The target is a methyltransferase type 11 domain-containing protein.

Target sequence: MIKKAALRQFLSGNPYPNGLTDGLFYREKMRAIHRVAPVETGGTGQVLEIGGGRSGLASILYPQADIVTLDIDPELGDHQPSWAKSTFICGDACSLPMDDDSFDIVTMFDVLEHIEDDRRAAQEALRVVRPGGYVLISTPEVNWHYPYFNVMKRHCPHESELMREWGHVRRGYRDPELAALFDRRPEKRATFINAATAFFHDISFSRIGRRRRKVLYALAAPVTFLGYLMHRPSTRGTETAFAWRK

Starting minibinder sequence: MSKKKKKEKIIKKLEKKIEKVRSNIIKLLASNAQTFSEVLRIFSKSDDKESDDRLEKIVARYFKKHGKFYFKNLDELEKLLDKLEELEEEQ

Computed backbone of the complex, before any changes:
């Protein structure tokens, strides 16, 4: 049986080591994912990671699993870490080149909001995961906004500009919308990015100069780290991780 | 004592320690609200090299006075919360 990494082992694999910037809210995402991810893969330890970019979260979450990574961008095949036990496939999430019931776990972390035919992608994920296996996702809540804090507004691009830059085709999801995509309710959910940590998001995508950003990060860090540490799965957040069992 | 009741007792002790450490951090932050106000005021009024230098000095002074104590309590809080989460995952 291939087991989920222990929490602190998983968090140590964070590709963004700077805790005052991207490393912090990437740790939030990692905590939420760890909370919803099954303790064991079951089966033979086959994991499909759809659209993981260069982060390799699935291989950090299940370090002894056989990982297949799939992305529509063929350039990501050249950037897979040589130490990862993974195979890259260039492909479309809406038409996966895999057989029914061939994976124990399928992941789509921050993927569905980029896909026009999100229902097709969700149904393909369900098709290729085995009965009793899991589909794990993370995605924005529909009610996020940028900047989160009004005081930041004049320092920030409009959120429509950011959505274009990020390649988002929708804002995010409500829970019933996701349940409809997967034809069932999730077994687990855990939010991330609360009000205390959202300020780092405001800073990170702002037009504020580098020196002032460092000052804001440093001053806000005590409040932000406290918010990060006190976050519970049911705490209000701007993004949510989910697990569906087939 | 059952295994479930022993675990509940450990969790309750951890929760008390967590509350104490969290309270220490909150009290420190509350006592420095004026520093935060000063930074926001300078940030809103100007955007030049002199104001950047001043902001950096204020932040440096703050962390010189409070940083060691603050980050020690954050590290302790993280360890306690991680232990609690592991116990709750085990049921």
């Amino acid at each position: 049986m291939i087991k989920k990494a222990a929490l602190r082992q998983f968090l140590s694999g964070n590709p963004y080591p700077n805790g005052l910037t991207d490393g912090l809210f990437y740790r939030e995402k990692m905590r939420a994912i760890h909370r919803v991810a099954p303790v064991e893969t079951g089966g033979t330890g086959q994991v499909l990671e759809i659209g993981g970019g260069r982060s390799g979260l699935a291989s950090i979450l299940y370090p002894q699993a056989d990982i297949v990574t799939l992305d529509i961008d063929p350039e990501l095949g050249d950037h897979q870490p040589s130490w990862a036990k993974s195979t890259f496939i260039c492909g479309d999430a809406c038409s996966l080149p895999m057989d029914d019931d061939s994976f124990d776990i399928v992941t789509m972390f921050d993927v569905l909001e980029h896909i026009e035919d999100d229902r097709r992608a969700a149904q393909e994920a369900l098709r290729v995961v085995r009965p009793g296996g899991y589909v794990l996702i993370s995605t924005p809540e529909v009610n996020w906004h940028y900047p989160y804090f009004n005081v930041m507004k004049r320092h920030c691009p409009h959120e429509s500009e950011l959505m274009r830059e990020w390649g988002h085709v929708r804002r995010g999801y409500r829970d019933p919308e996701l349940a409809a995509l997967f034809d069932r309710r999730p077994e687990k959910r855990a939010t991330f990015i609360n009000a205390a940590t959202a300020f780092f998001h405001d800073i990170s995508f702002s037009r504020i100069g580098r020196r002032r950003r460092k000052v804001l990060y440093a001053l806000a860090a005590p409040v932000t780290f406290l918010g990060y540490l006190m976050h519970r799965p049911s705490t209000r957040g701007t993004e949510t991780a989910f697990a569906w069992r087939k | 004592m059952s295994k479930k009741k022993k675990k509940e007792k450990i969790i309750k002790k951890l929760e008390k320690k967590i509350e104490k450490v969290r309270s220490n951090i909150i009290k420190l932050l509350a006592s420095n609200a004026q520093t935060f106000s000063e930074v926001l005021r300078i940030f809103s009024k100007s955007d030049d090299k002199e104001s950047d230098d001043r902001l950096e000095k204020i932040v440096a002074r703050y962390f010189k006075k409070h940083g060691k104590f603050y980050f020690k309590n954050l590290d302790e809080l993280e360890k306690l919360l991680d232990k609690l989460e592991e116990l709750e995952e085990e049921q």

All structures and binding outcomes here are computed predictions, with no experimental measurements behind them.

The starting binder is the first parent, and its D82, in helix 2, lies against target L7 and R8 and forms salt bridges with R8 and R31. Does the D82Y variant bind more tightly or more loosely?

Prediction: More tightly, so it becomes the parent. Y82 keeps the packing against L7 and R8, reaches target L11 and Y228, and hydrogen-bonds to Y228. Burying a ring among these side chains probably outweighs the lost salt bridges, including one from binder E78 to R31.

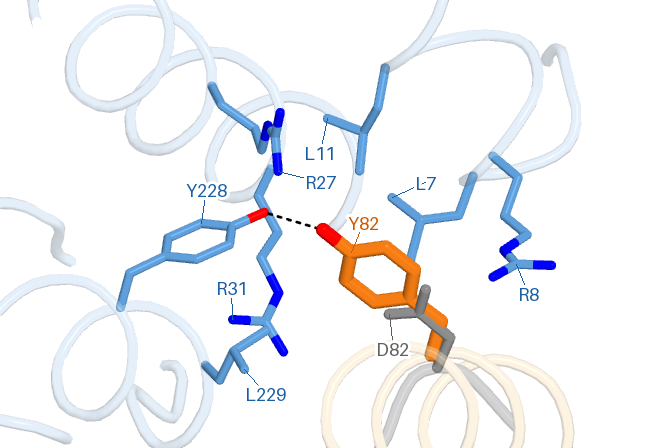
D82Y beside target L7, R8, L11 and Y228, with the old side chain gray, the new one orange and target residues blue. Dashes in these pictures mark polar contacts in a single prediction; the text follows the consensus of the predictions, so the two can differ.

Binder F43, in helix 1, nestles among target H155, I208, R212 and L216, while K49, in helix 2, only grazes R211. True or false: F43D with K49W would boost affinity.

Prediction: False; computed affinity falls sharply, and the parent stays. No reliable bound structure emerges. Placing a charge in a largely hydrophobic site is a plausible cause, though K49W may contribute.

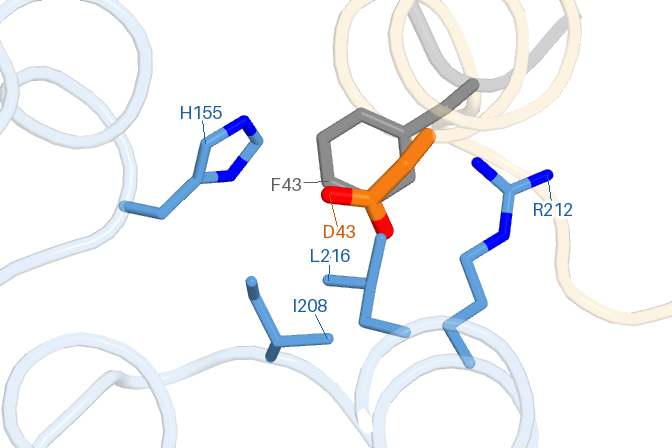
F43D, overlaid on the parent's pose, with target H155, I208, R212 and L216.

What is the expected outcome of F43L with E89Q? Binder F43 occupies the site just described, and E89, near the end of helix 2, forms a salt bridge with target K4.

Prediction: Probably unchanged binding, so neither substitution is kept. L43 retains target R212 and L216 but loses H155 and I208, while Q89 hydrogen-bonds to K4 and H34. A smaller hydrophobic residue seems adequate at 43, unless Q89 masks a loss.

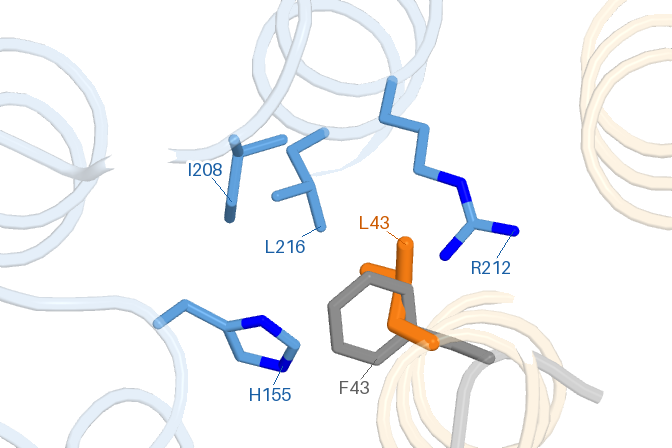
F43L among target H155, I208, R212 and L216.

Binder I26, in helix 1, hardly reaches target L226, and L77, in helix 2, rests on L229. How does the variant with I26F and L77Y compare with the parent in affinity?

Prediction: It falls short and is set aside. F26 packs against L226 and Y77 still meets L229. However, binder Y82 switches its hydrogen bond from target Y228 to R27, and binder E85 stops packing against R35. The added bulk may disturb the fit of helix 2, but either substitution could be responsible.

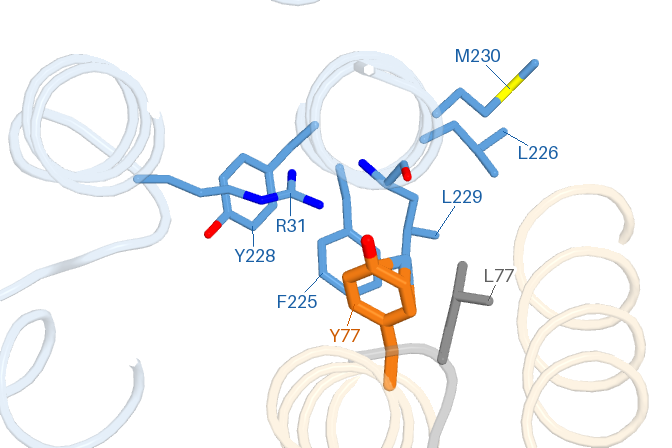
L77Y near target F225, L226, L229 and M230.

Binder D47, in the loop between the helices, forms a salt bridge with target R212, and Y82 contacts L7, R8, L11 and Y228. True or false: the variant with D47W and Y82L binds less tightly than the parent.

Prediction: True, far less tightly, so the parent stands. The model finds no dependable placement for this variant. It gives up both an acid beside R212 and the ring at 82, and the two costs cannot be separated.

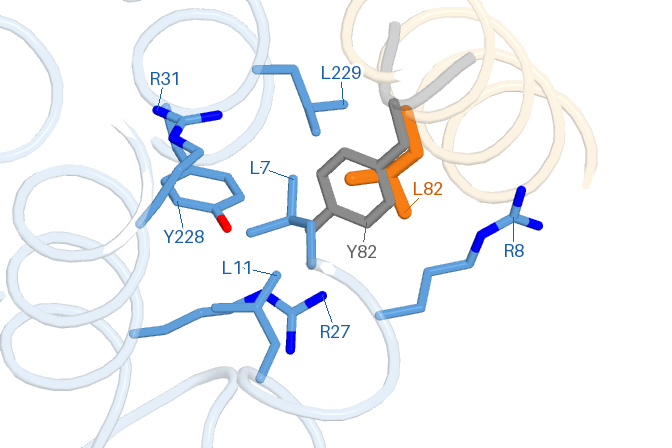
Y82L beside target L7, R8, L11 and Y228.

Binder E89 pairs with the positive charge of target K4. Could shortening it through E89D boost affinity?

Prediction: No, binding likely stays level, and E89 remains. D89 makes the same salt bridge, which suggests that this helix end accepts either length of acid.

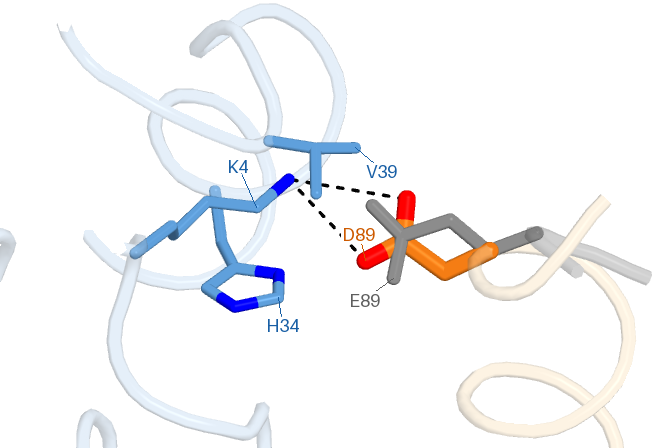
E89D with target K4, H34 and V39.

Binder L40, in helix 1, has no consistent target contact, while L74, in helix 2, touches target F225. Does the variant with L40I and L74F bind more tightly or more loosely than the parent?

Prediction: More tightly, and both substitutions enter the new parent. F74 spreads across target P222, F225, L226 and L229, whereas I40 still makes no lasting contact. Fuller coverage of this hydrophobic helix face is the likelier explanation, although L74F is not tested alone.

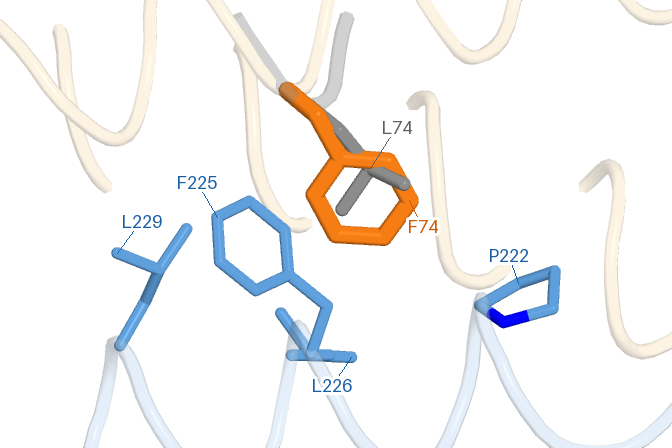
L74F against target P222, F225, L226 and L229.

Binder Y82 packs against target L7, R8, L11 and Y228, and hydrogen-bonds to Y228. True or false: removing its hydroxyl through Y82F would boost affinity.

Prediction: False; computed affinity stays about level, and Y82 is retained. F82 loses Y228 but keeps L7, R8 and L11. This suggests that the ring's packing matters more than the hydrogen bond.

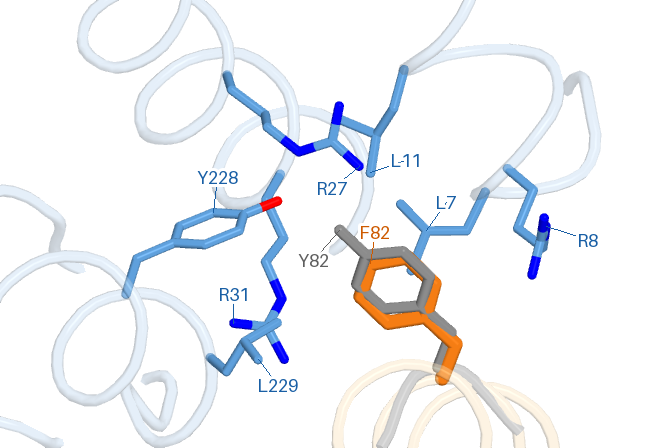
Y82F beside target L7, R8, L11 and Y228.

The binder's D47 forms a salt bridge with target R212, and its D53, in helix 2, with R211. Farther along that helix, E85 bridges to R31 and R35 and touches L7. What is the expected outcome of combining D47P, D53K and E85D?

Prediction: Probably much diminished binding, so the variant is dropped. P47 touches R212 without a salt bridge, K53 has no stable partner, and binder S46 loses its backbone hydrogen bond to R212. D85 pairs with target R35 and R232. Removing acids beside R211 and R212 is a likely cause, though the three substitutions share the result.

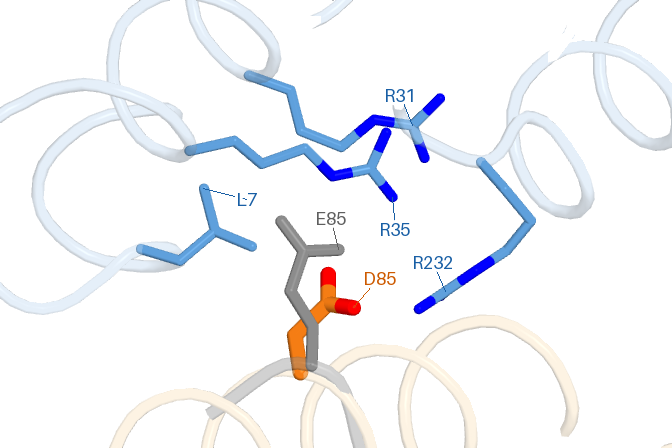
E85D with target L7, R31, R35 and R232.

Binder D47 pairs with target R212, while K49 only brushes R211. How does the variant with D47E and K49D compare with the parent in affinity?

Prediction: It matches the parent closely and is not carried forward. E47 still lies against R212 but trades the salt bridge for a hydrogen bond to the backbone of target G209. D49 gains a salt bridge with R211, so gains and losses may cancel.

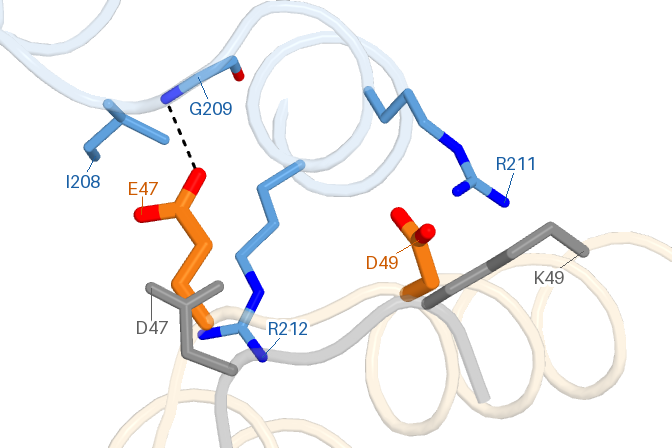
D47E and K49D near target G209, R211 and R212.

In helix 2, binder E56 forms a salt bridge with target R211, and E86 touches L7. True or false: the variant with E56M and E86M binds less tightly than the parent.

Prediction: True, by a wide margin, and the parent is unchanged. M56 only skims target R211 and V215, M86 finds no regular partner, and binder Y82 loses its packing against R8 and L11. Neutral methionines probably suit these arginine-rich surroundings less well than acids do.

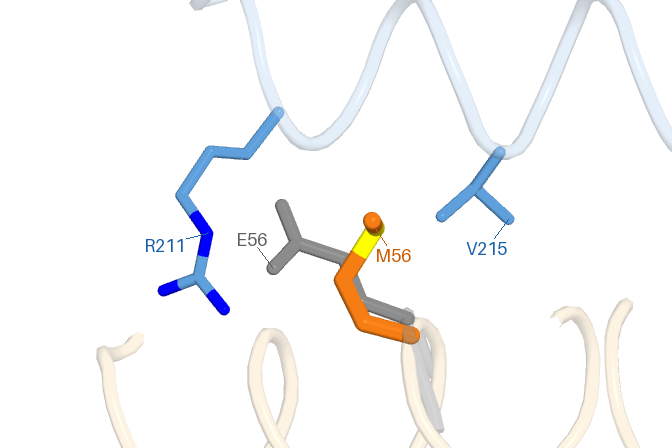
E56M beside target R211 and V215, with the parent overlaid on the variant's pose.

Binder S46, in the loop, makes a backbone hydrogen bond to target R212, and E85 pairs with R31 and R35. Could S46Y with E85P boost affinity?

Prediction: No, it likely reduces binding greatly, and both are discarded. Y46 keeps the backbone bond, but P85 touches only target L7. The binder shifts, and its L29, F63 and F74 lose target P222. Proline removes the charge and may distort helix 2, though a role for Y46 cannot be excluded.

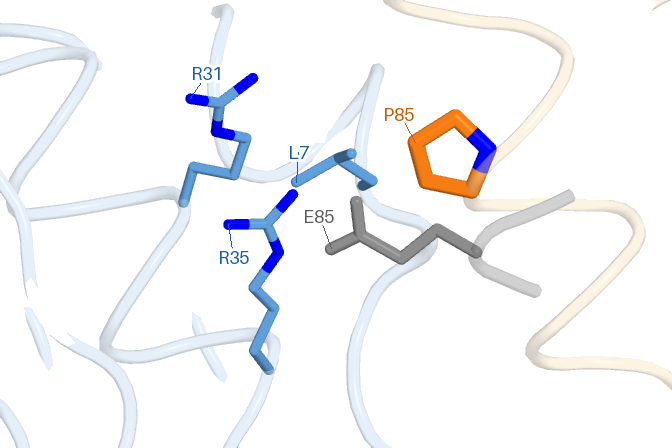
E85P with target L7, R31 and R35.

Binder D53 pairs with target R211, L77 lies on L229, and L81, also in helix 2, covers L229 and M230. Does the variant with D53S, L77K and L81Y bind more tightly or more loosely than the parent?

Prediction: Much more loosely, so the parent stays. No convincing complex is modelled. A lost salt bridge, a charge facing hydrophobic L229 and crowding at 81 are all plausible causes.

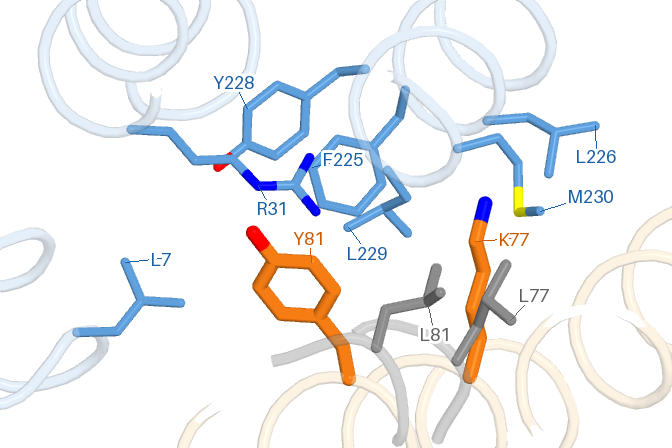
L77K and L81Y, overlaid on the parent's pose, near target L226, L229 and M230.

Binder E85 touches target L7 and forms salt bridges with R31 and R35. True or false: E85K alone would boost affinity.

Prediction: False; computed affinity drops steeply, and the substitution is rejected. K85 puts a positive charge close to R35, while binder F74 loses target L229 and Y82 loses L11. Replacing attraction with repulsion probably loosens the neighboring packing too.

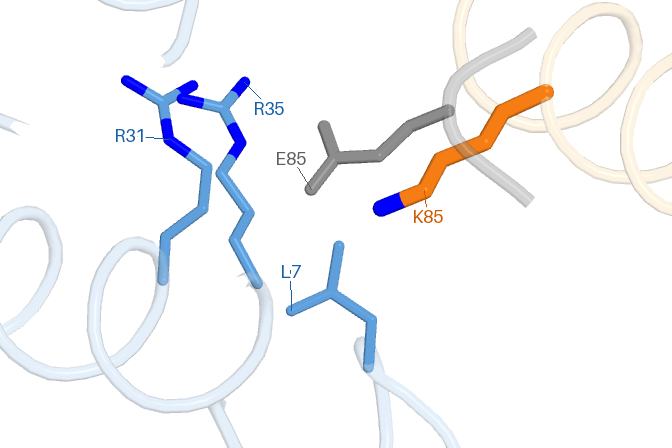
E85K with target L7, R31 and R35.

What is the expected outcome of L81V with E85D? Binder L81 contacts target L229 and M230, and E85 pairs with R31 and R35.

Prediction: Probably improved binding, making this variant the parent. D85 preserves both salt bridges. V81 keeps only L229, but binder I18 and L77 now reach target M230, and I26 reaches L226. The shorter side chains may let the helices settle more snugly, although neither earns the credit alone. E85D's earlier pairing with D47P and D53K thus probably suffered from those substitutions.

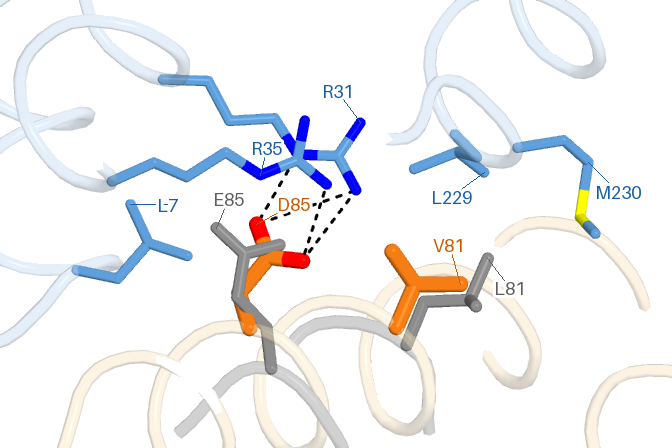
L81V and E85D with target L7, R31, R35, L229 and M230.

Binder S44, in helix 1, makes only glancing contact with target R154. In helix 2, V59 grazes target V215 and A218, and F63 rests on A218 and P222. How does the variant with S44L, V59A and F63W compare with the parent in affinity?

Prediction: It outperforms the parent, and all three substitutions are kept. L44 packs against target V151 and A59 against V215. W63 retains A218 and P222 and adds a hydrogen bond to the A218 backbone. Binder N32 also gains a hydrogen bond to the backbone of target L219. The small alanine may make room for the tryptophan one turn away, but the individual contributions are unknown.

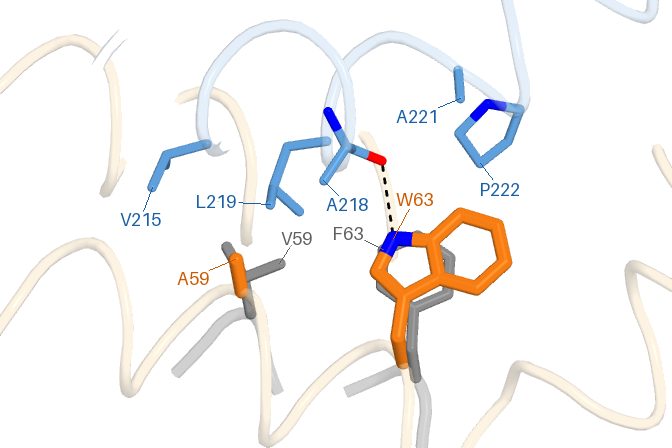
V59A and F63W beside target V215, A218, L219 and P222.

This last variant is the best overall. It carries L40I, S44L, V59A, F63W, L74F, V81 in place of L81, D82Y and E85D, and is predicted to bind far better than the starting design, with a confidently modelled interface.

Final sequence: MSKKKKKEKIIKKLEKKIEKVRSNIIKLLASNAQTFSEVIRIFLKSDDKESDDRLEKIAARYWKKHGKFYFKNFDELEKLVYKLDELEEEQ

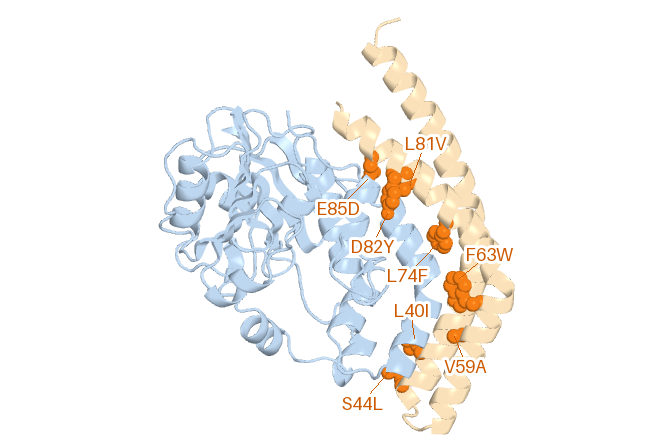
The final complex, with the target pale blue, the binder pale orange and side chains that differ from the start as orange spheres.

The predictions favor a binder that covers the target's hydrophobic helix face, from V215 to M230, and places acids beside the arginines at either end. Aromatic rings suit binder position 63 over target A218 and P222, position 74 over P222 to L229, and position 82 against L7 and L11, where tyrosine and phenylalanine serve about equally. Position 43 appears to need a hydrophobic residue beside target L216, either phenylalanine or leucine. The favored design also has leucine at 44 and 77, alanine at 59 and valine at 81, though these choices are never tested singly.

Among the charges, the clearest predicted preference is for an acid at binder position 85, facing target R31 and R35. Acids at 47, 52, 53 and 56 complement target R211 and R212, while position 89 tolerates glutamate, aspartate or glutamine. The predictions argue directly against lysine at 85. With less certainty, because the substitutions come in combinations, they also disfavor proline at 85, charges at 43 or 77, tyrosine at 77 or 81, and stripping acids from around R211 and R212.